User: The target is the transcriptional regulator HTH-type FeoC domain-containing protein from Sutterella sp. AM11-39.

Target sequence: MSLLMDIQDYLRRYGTATQPELAQQFRTTFEMVEMVAETLRTKGKVRFTKVLPACASGACSGSCAQTPKHDEGKRVPVRVYEWIGTKP

Starting minibinder: MSRRSRRDLIRLIRRAMRLARRIMRRARNRSSRRTRRELREALELIVDIIKMFPEDEAAELLLNN

Backbone model:
């Protein structure tokens, strides 16, 4: 099963995902996730947005199991991919 | 076939090839299972990109270059 198809299915299933989320989920690099996402965007299946880390994965629900104390305290936008293709 | 689709395919393949070359460079310096897996995944991605534009005769030409 290819990484492209795996990420496509994940986005179709969950609607949105962040670049770090996909890299972790599929044990791959940010570069690979970006290439896959770029391909899906080019085909009109995905759109890119940028969100602050506090909201990138629903972090506003905020149990903070991943409190980013180690992230230098900077609020760097995280690339978010939103599925815009047709539903199954 | 649309000219935009052809340009998009060329751009995507060019970027994926650059990624594959970076991985190959790492593999020459440090050959590992992880590096070989990364290379395989990058090459499979190039194939998948081409397959997503099957109507594109230019894609076939690019593949043969």
């Amino acid at each position: 099963m290819s990484l492209l198809m795996d990420i496509q299915d994940y986005l179709r299933r969950y609607g949105t995902a962040t670049q770090p989320e996909l890299a972790q989920q599929f044990r791959t690099t940010f570069e690979m996730v970006e290439m896959v996402a770029e391909t899906l965007r080019t085909k009109g299946k995905v759109r890119f947005t940028k969100v602050l880390p506090a909201c990138a994965s629903g972090a506003c629900s905020g149990s903070c199991a991943q409190t980013p104390k180690h992230d230098e305290g900077k609020r760097v936008p995280v690339r978010v991919y939103e599925w815009i293709g047709t539903k199954p | 076939m649309s000219r935009r689709s052809r340009r998009d395919l060329i751009r995507l393949i060019r970027r994926a090839m650059r990624l594959a070359r970076r991985i190959m460079r790492r593999a020459r310096n440090r050959s590992s299972r992880r590096t070989r897996r990364e290379l395989r995944e990058a090459l499979e991605l190039i194939v998948d990109i081409i397959k997503m534009f099957p109507e594109d005769e230019a894609a076939e030409l690019l593949l043969n270059n």

Reply: All structures and binding outcomes here are computed predictions, with nothing measured experimentally.

User: Does the binder lose affinity with L to F at position 12?

Reply: Yes, predicted affinity falls far below that of the starting design, our reference. L12, on helix 1, rests against target E38, T39 and T42. The mutant cannot be placed reliably, which suggests that the ring fits poorly there.

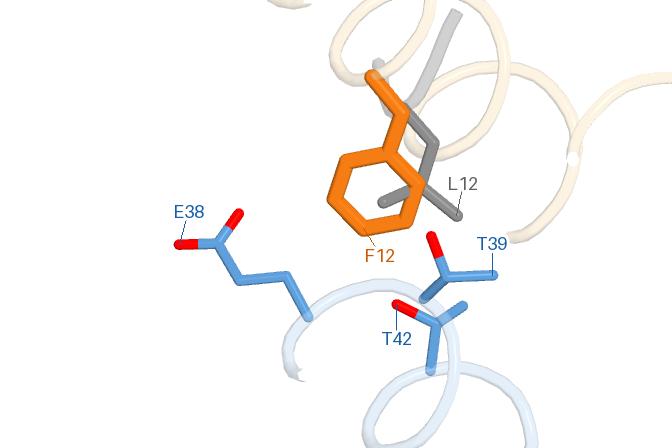
L to F at position 12, with the old side chain gray, the new one orange, and target E38, T39 and T42 blue. In every panel, a dashed line is a polar contact in that particular model; the text counts only contacts that most of the models share.

User: What do R to N at position 22, I to M at 49 and F to Y at 53 do to the complex's strength?

Reply: They weaken it in the prediction. Y53 adds hydrogen bonds to target T42 and the T39 backbone, but N22 loses the salt bridge to target E31, M49 only grazes target M35 and T39, and binder L12 leaves target T39 and T42. No single substitution can be blamed.

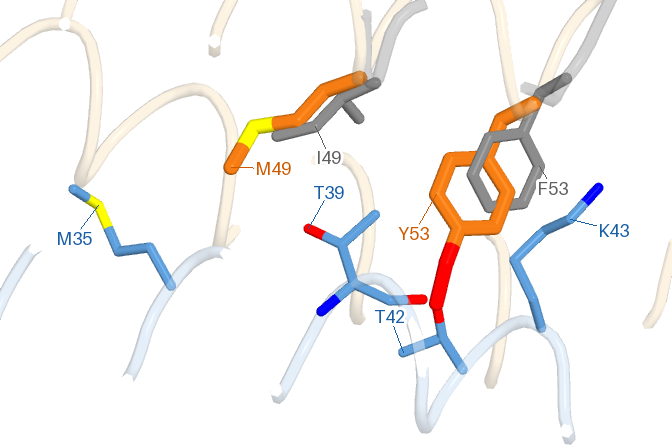
F to Y at position 53 and I to M at 49, with target M35, T39, T42 and K43.

User: Which way does binding move with L to N at position 12, R to F at 22 and E to N at 38?

Reply: Sharply downward, as modelled, with no dependable bound structure. Replacing L12's packing and R22's charge may contribute, but their effects cannot be separated.

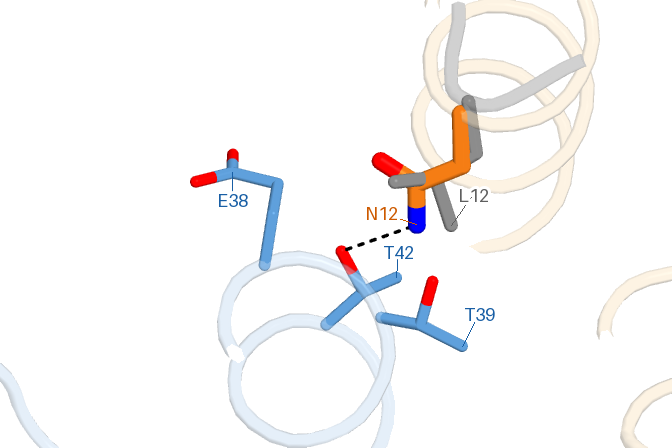
L to N at position 12, with target E38, T39 and T42.

User: R to Y at position 15: good or bad for binding?

Reply: Bad, predicted binding drops. Tyrosine keeps the contact with target M35 but forfeits salt bridges to target E34 and E38, and its ring apparently offers too little in return.

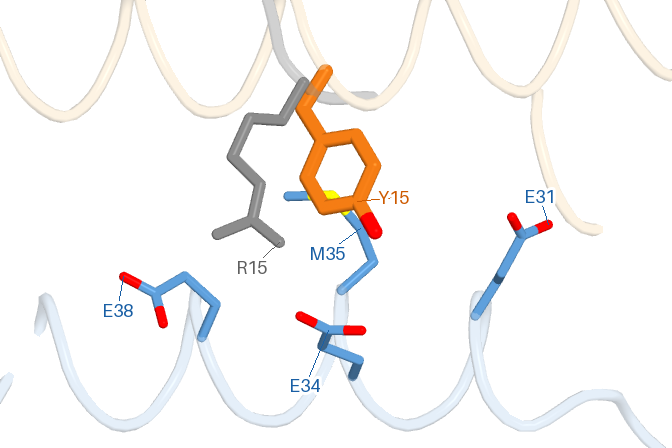
R to Y at position 15, with target E31, E34, M35 and E38.

User: Would L to Y at position 12 be a gain or a loss?

Reply: A large predicted loss, leaving the binder's placement uncertain. As with phenylalanine, the space beside target E38, T39 and T42 seems to suit leucine better than an aromatic ring.

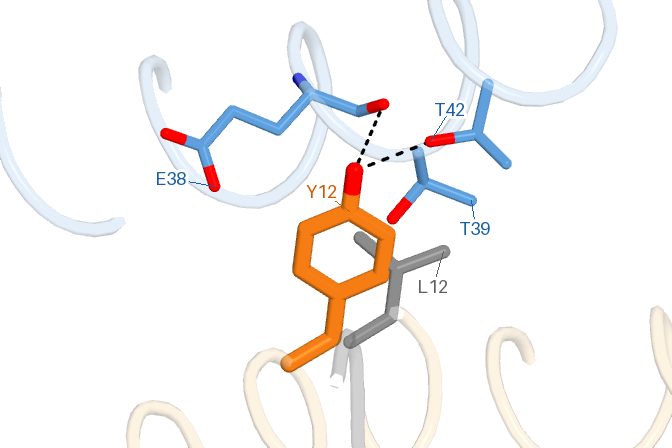
L to Y at position 12, with target E38, T39 and T42.

User: Does L to M at position 19 cost affinity?

Reply: No, predicted affinity is preserved, and the reference stays. Flexible methionine keeps leucine's contacts with target E31 and M32 and reaches M35, while binder R15 loses its salt bridge to target E38, perhaps offsetting that.

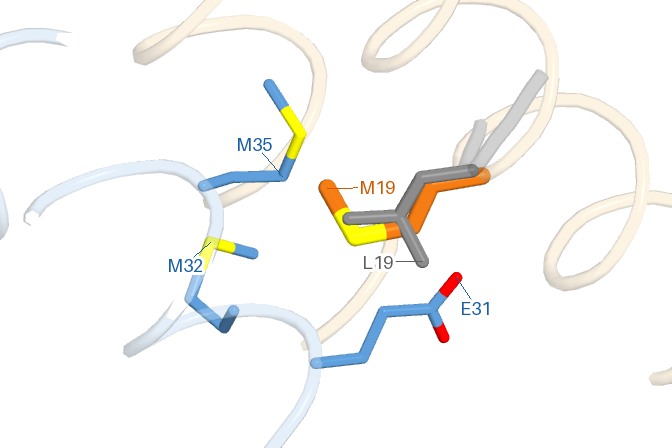
L to M at position 19, with target E31, M32 and M35.

User: What does A to H at position 42 do to the complex?

Reply: It greatly weakens the modelled complex. A42, on helix 2, just brushes target M32, whereas histidine presses against it. The added contact doesn't explain the drop, though burying a larger polar group may be costly.

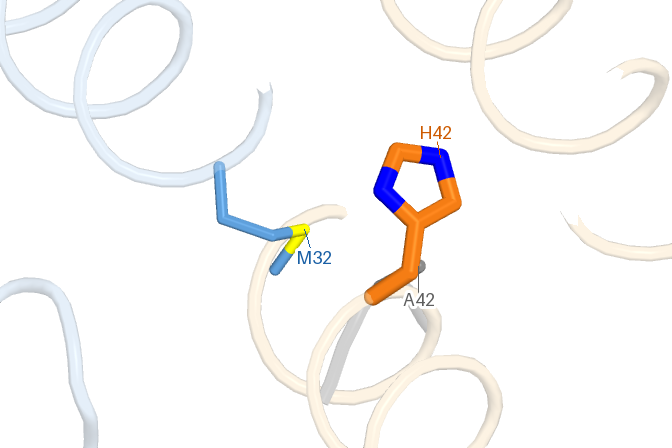
A to H at position 42, with target M32.

User: In which direction does A to T at position 16 shift binding?

Reply: Downward, by prediction. Both residues only skim target M35, but binder D8 and L12 lose contact with target T42. Branched threonine may disturb how helix 1 sits.

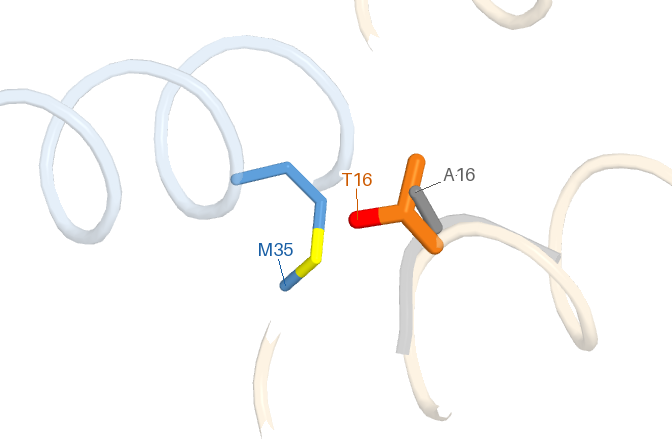
A to T at position 16, with target M35.

User: Is combining D to E at position 8, A to G at 16 and R to E at 37 a good idea?

Reply: No, computed binding drops. E8 still meets target T42 and G16 still grazes target M35, but E37 loses light contact with target F26 and R27, and binder M52 leaves target K43. Glycine may also loosen the helix.

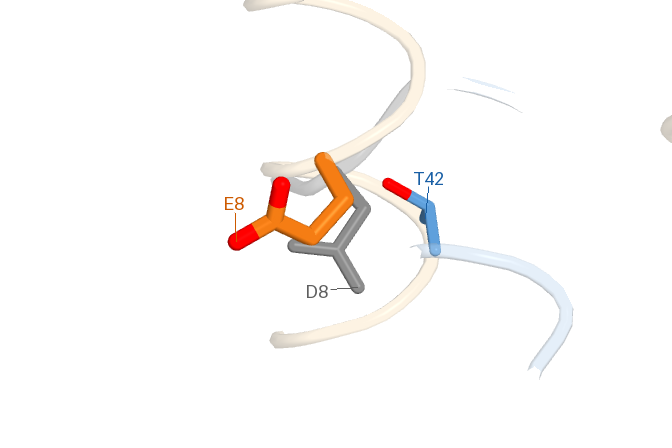
D to E at position 8, with target T42.

User: Is E to L at binder position 38 a gain or a loss?

Reply: A predicted gain, and this mutant becomes the reference. Glutamate hardly reaches target T29, while leucine settles against it. Binder A16 and L19 now meet target M35, and binder A42 meets target M32. A nonpolar side chain probably lets both helices sit more snugly on these methionines.

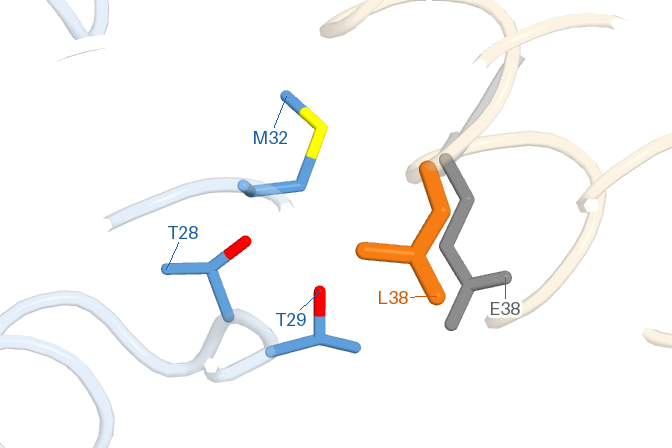
E to L at position 38, with target T28, T29 and M32.

User: Is affinity lost with R to M at position 15, E to Q at 41 and K to R at 51?

Reply: No, predicted affinity rises, and all three join the reference. M15 gives up arginine's salt bridges but still lies against target M35 and E38. Q41 keeps the hydrogen bond to target T28 and adds packing with target L3 and M32, which plausibly prefer a neutral neighbour. Position 51 makes no lasting contact either way. The credit cannot be divided.

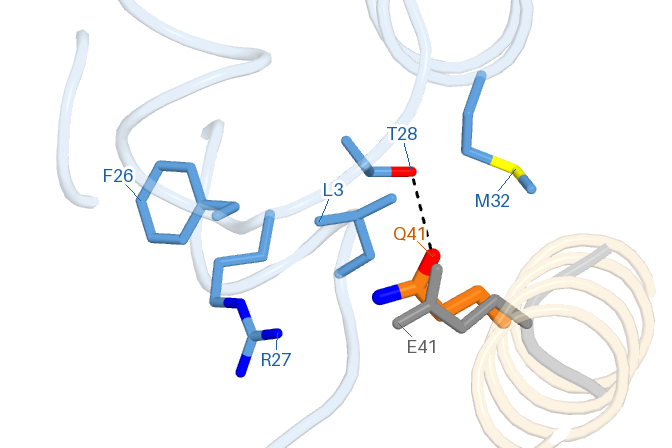
E to Q at position 41, with target L3, F26, R27, T28 and M32.

User: How do D to E at position 8, I to L at 13 and A to R at 59 affect the complex?

Reply: They are predicted to strengthen it, and the reference takes all three. E8 leaves target T42 and sits near the like-charged target E38, while positions 13 and 59 stay off the interface. The benefit may be indirect: binder L9 meets target T42, binder E44 meets target S2, and binder Q41 hydrogen-bonds to the target's F26 backbone. Binder R11 escapes repulsion from target R41 but loses its bonds to target E38 and T42.

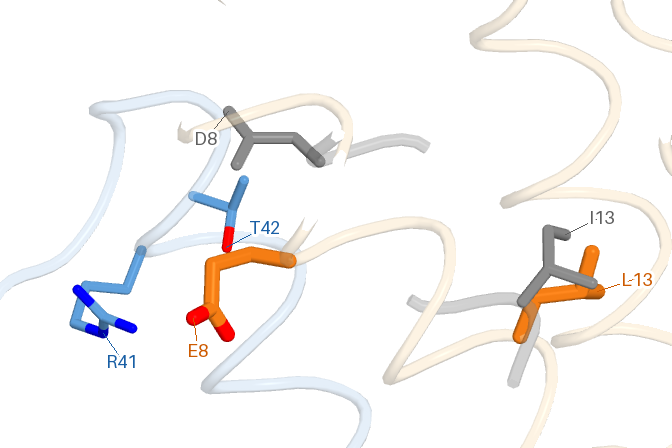
D to E at position 8 and I to L at 13, with target R41 and T42.

User: Which way does binding go with R to M at position 21, E to Q at 44 and L to A at 62?

Reply: Steeply downward in the prediction. Q44 loosens the contact with target S2, and binder L9 and R37 lose packing with target T42 and R27, respectively. Positions 21 and 62 lie outside the interface, so any effect of theirs may come through the fold.

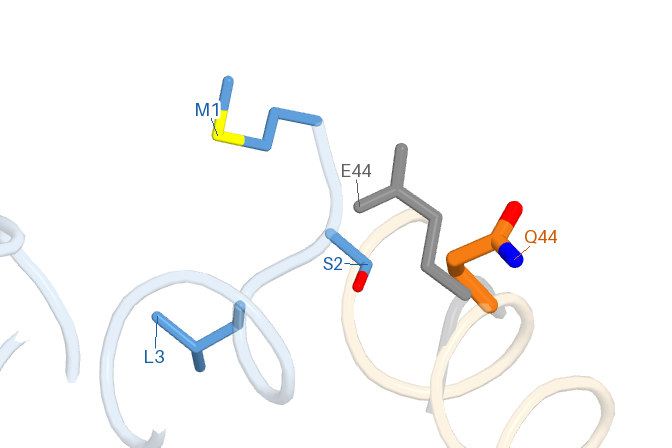
E to Q at position 44, with target M1, S2 and L3.

User: E to R at position 8, A to D at 16 and R to Q at 37: good or bad?

Reply: Neither, predicted binding holds steady and the reference stands. R8 trades repulsion from target E38 for repulsion from target R41. D16 leans on target M35, and Q37 keeps the hydrogen bond to the target's R27 backbone while shedding both repulsion and packing there. These effects may cancel.

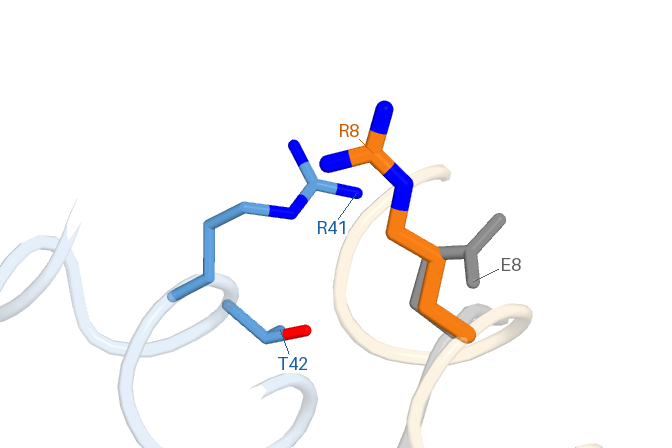
E to R at position 8, with target R41 and T42.

User: Would L to F at position 9, R to K at 22 and I to V at 49 bring a gain or a loss?

Reply: A large computed loss. K22 preserves the salt bridge to target E31, and V49 grazes target T39 as isoleucine does. However, F9 loses target T42 and binder Q41 loses target L3 and F26, suggesting a wider shift.

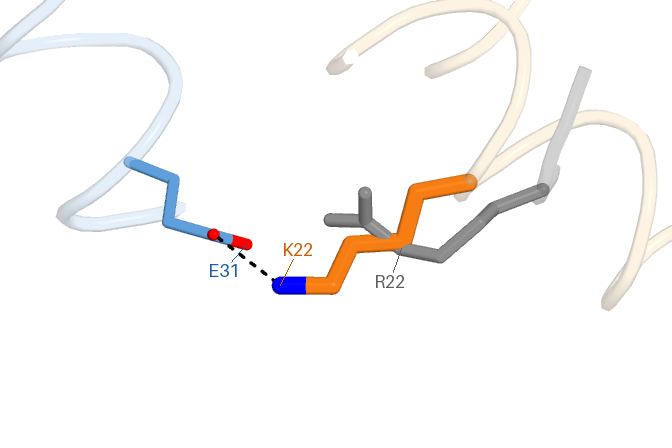
R to K at position 22, with target E31.

User: Does affinity fall with R to H at position 22, R to S at 34 and E to L at 44?

Reply: Yes, predicted affinity falls greatly. H22 loses the salt bridge to target E31, S34 the faint contacts with target R27 and T29, and L44 the contact with target S2. Any of these could contribute.

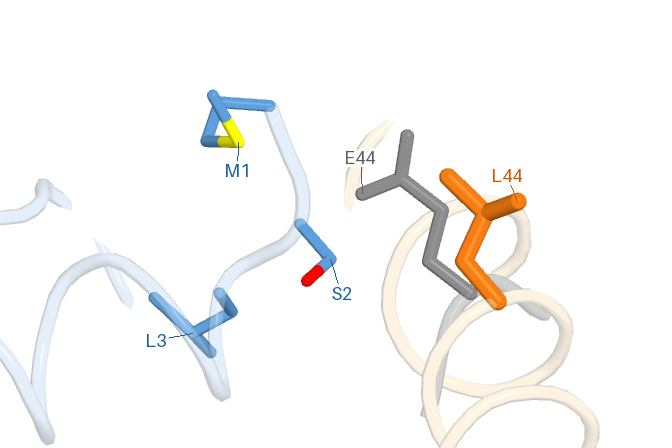
E to L at position 44, with target M1, S2 and L3.

User: What does D to K at position 48 do to binding strength?

Reply: It is predicted to weaken it severely, and no reliable bound arrangement emerges. D48 hydrogen-bonds to target S2 and rests on target L4. A long, positive lysine probably cannot replace that short hydrogen-bond acceptor.

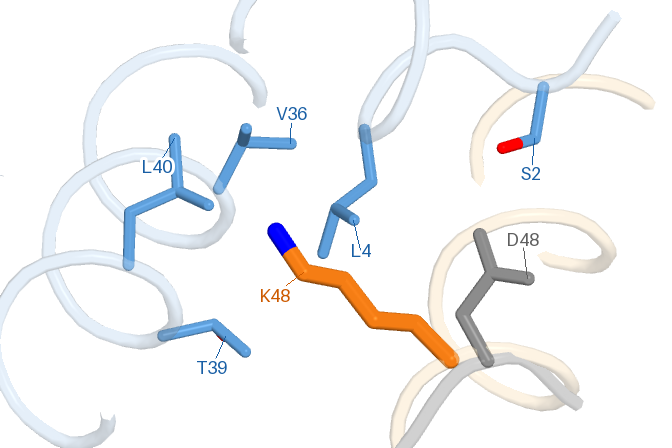
D to K at position 48, overlaid on the reference's pose, with target S2, L4, V36, T39 and L40.

User: Which design is best overall, and what does this target want?

Reply: The current reference, with a confidently modelled interface and far better predicted binding than the start. It carries E8, L13, M15, L38, Q41, R51 and R59.

Final sequence: MSRRSRRELIRLLRMAMRLARRIMRRARNRSSRRTRRLLRQALELIVDIIRMFPEDEARELLLNN

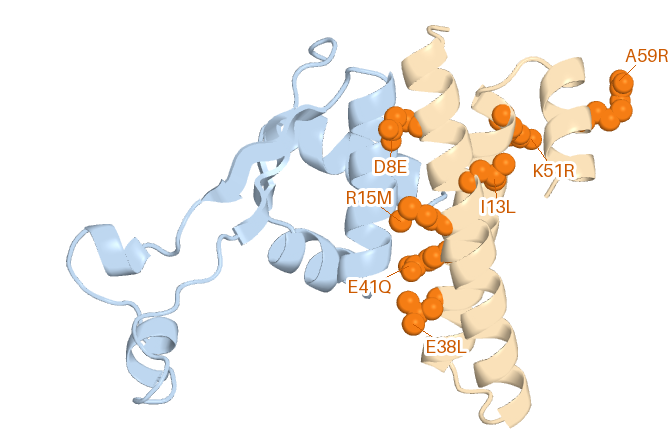
The final complex, with the target pale blue, the binder pale orange and substituted side chains as orange spheres.

The predictions favor a nonpolar centre, with binder L12, M15, L19, A42, L45 and M52 covering the target helix around M32, M35, V36 and T39. Leucine at binder position 38, against target T28 and T29, is the only substitution that helps when tried alone. Methionine is tolerated at 19.

Around that centre, they favor polar partners: D48 for target S2 and, on evidence from combined substitutions, E44 beside it, Q41 for target T28 and F26, and a positive residue at 22 for target E31.

They disfavor aromatic rings at binder position 12, tyrosine at 15, threonine at 16, histidine at 42 and lysine at 48.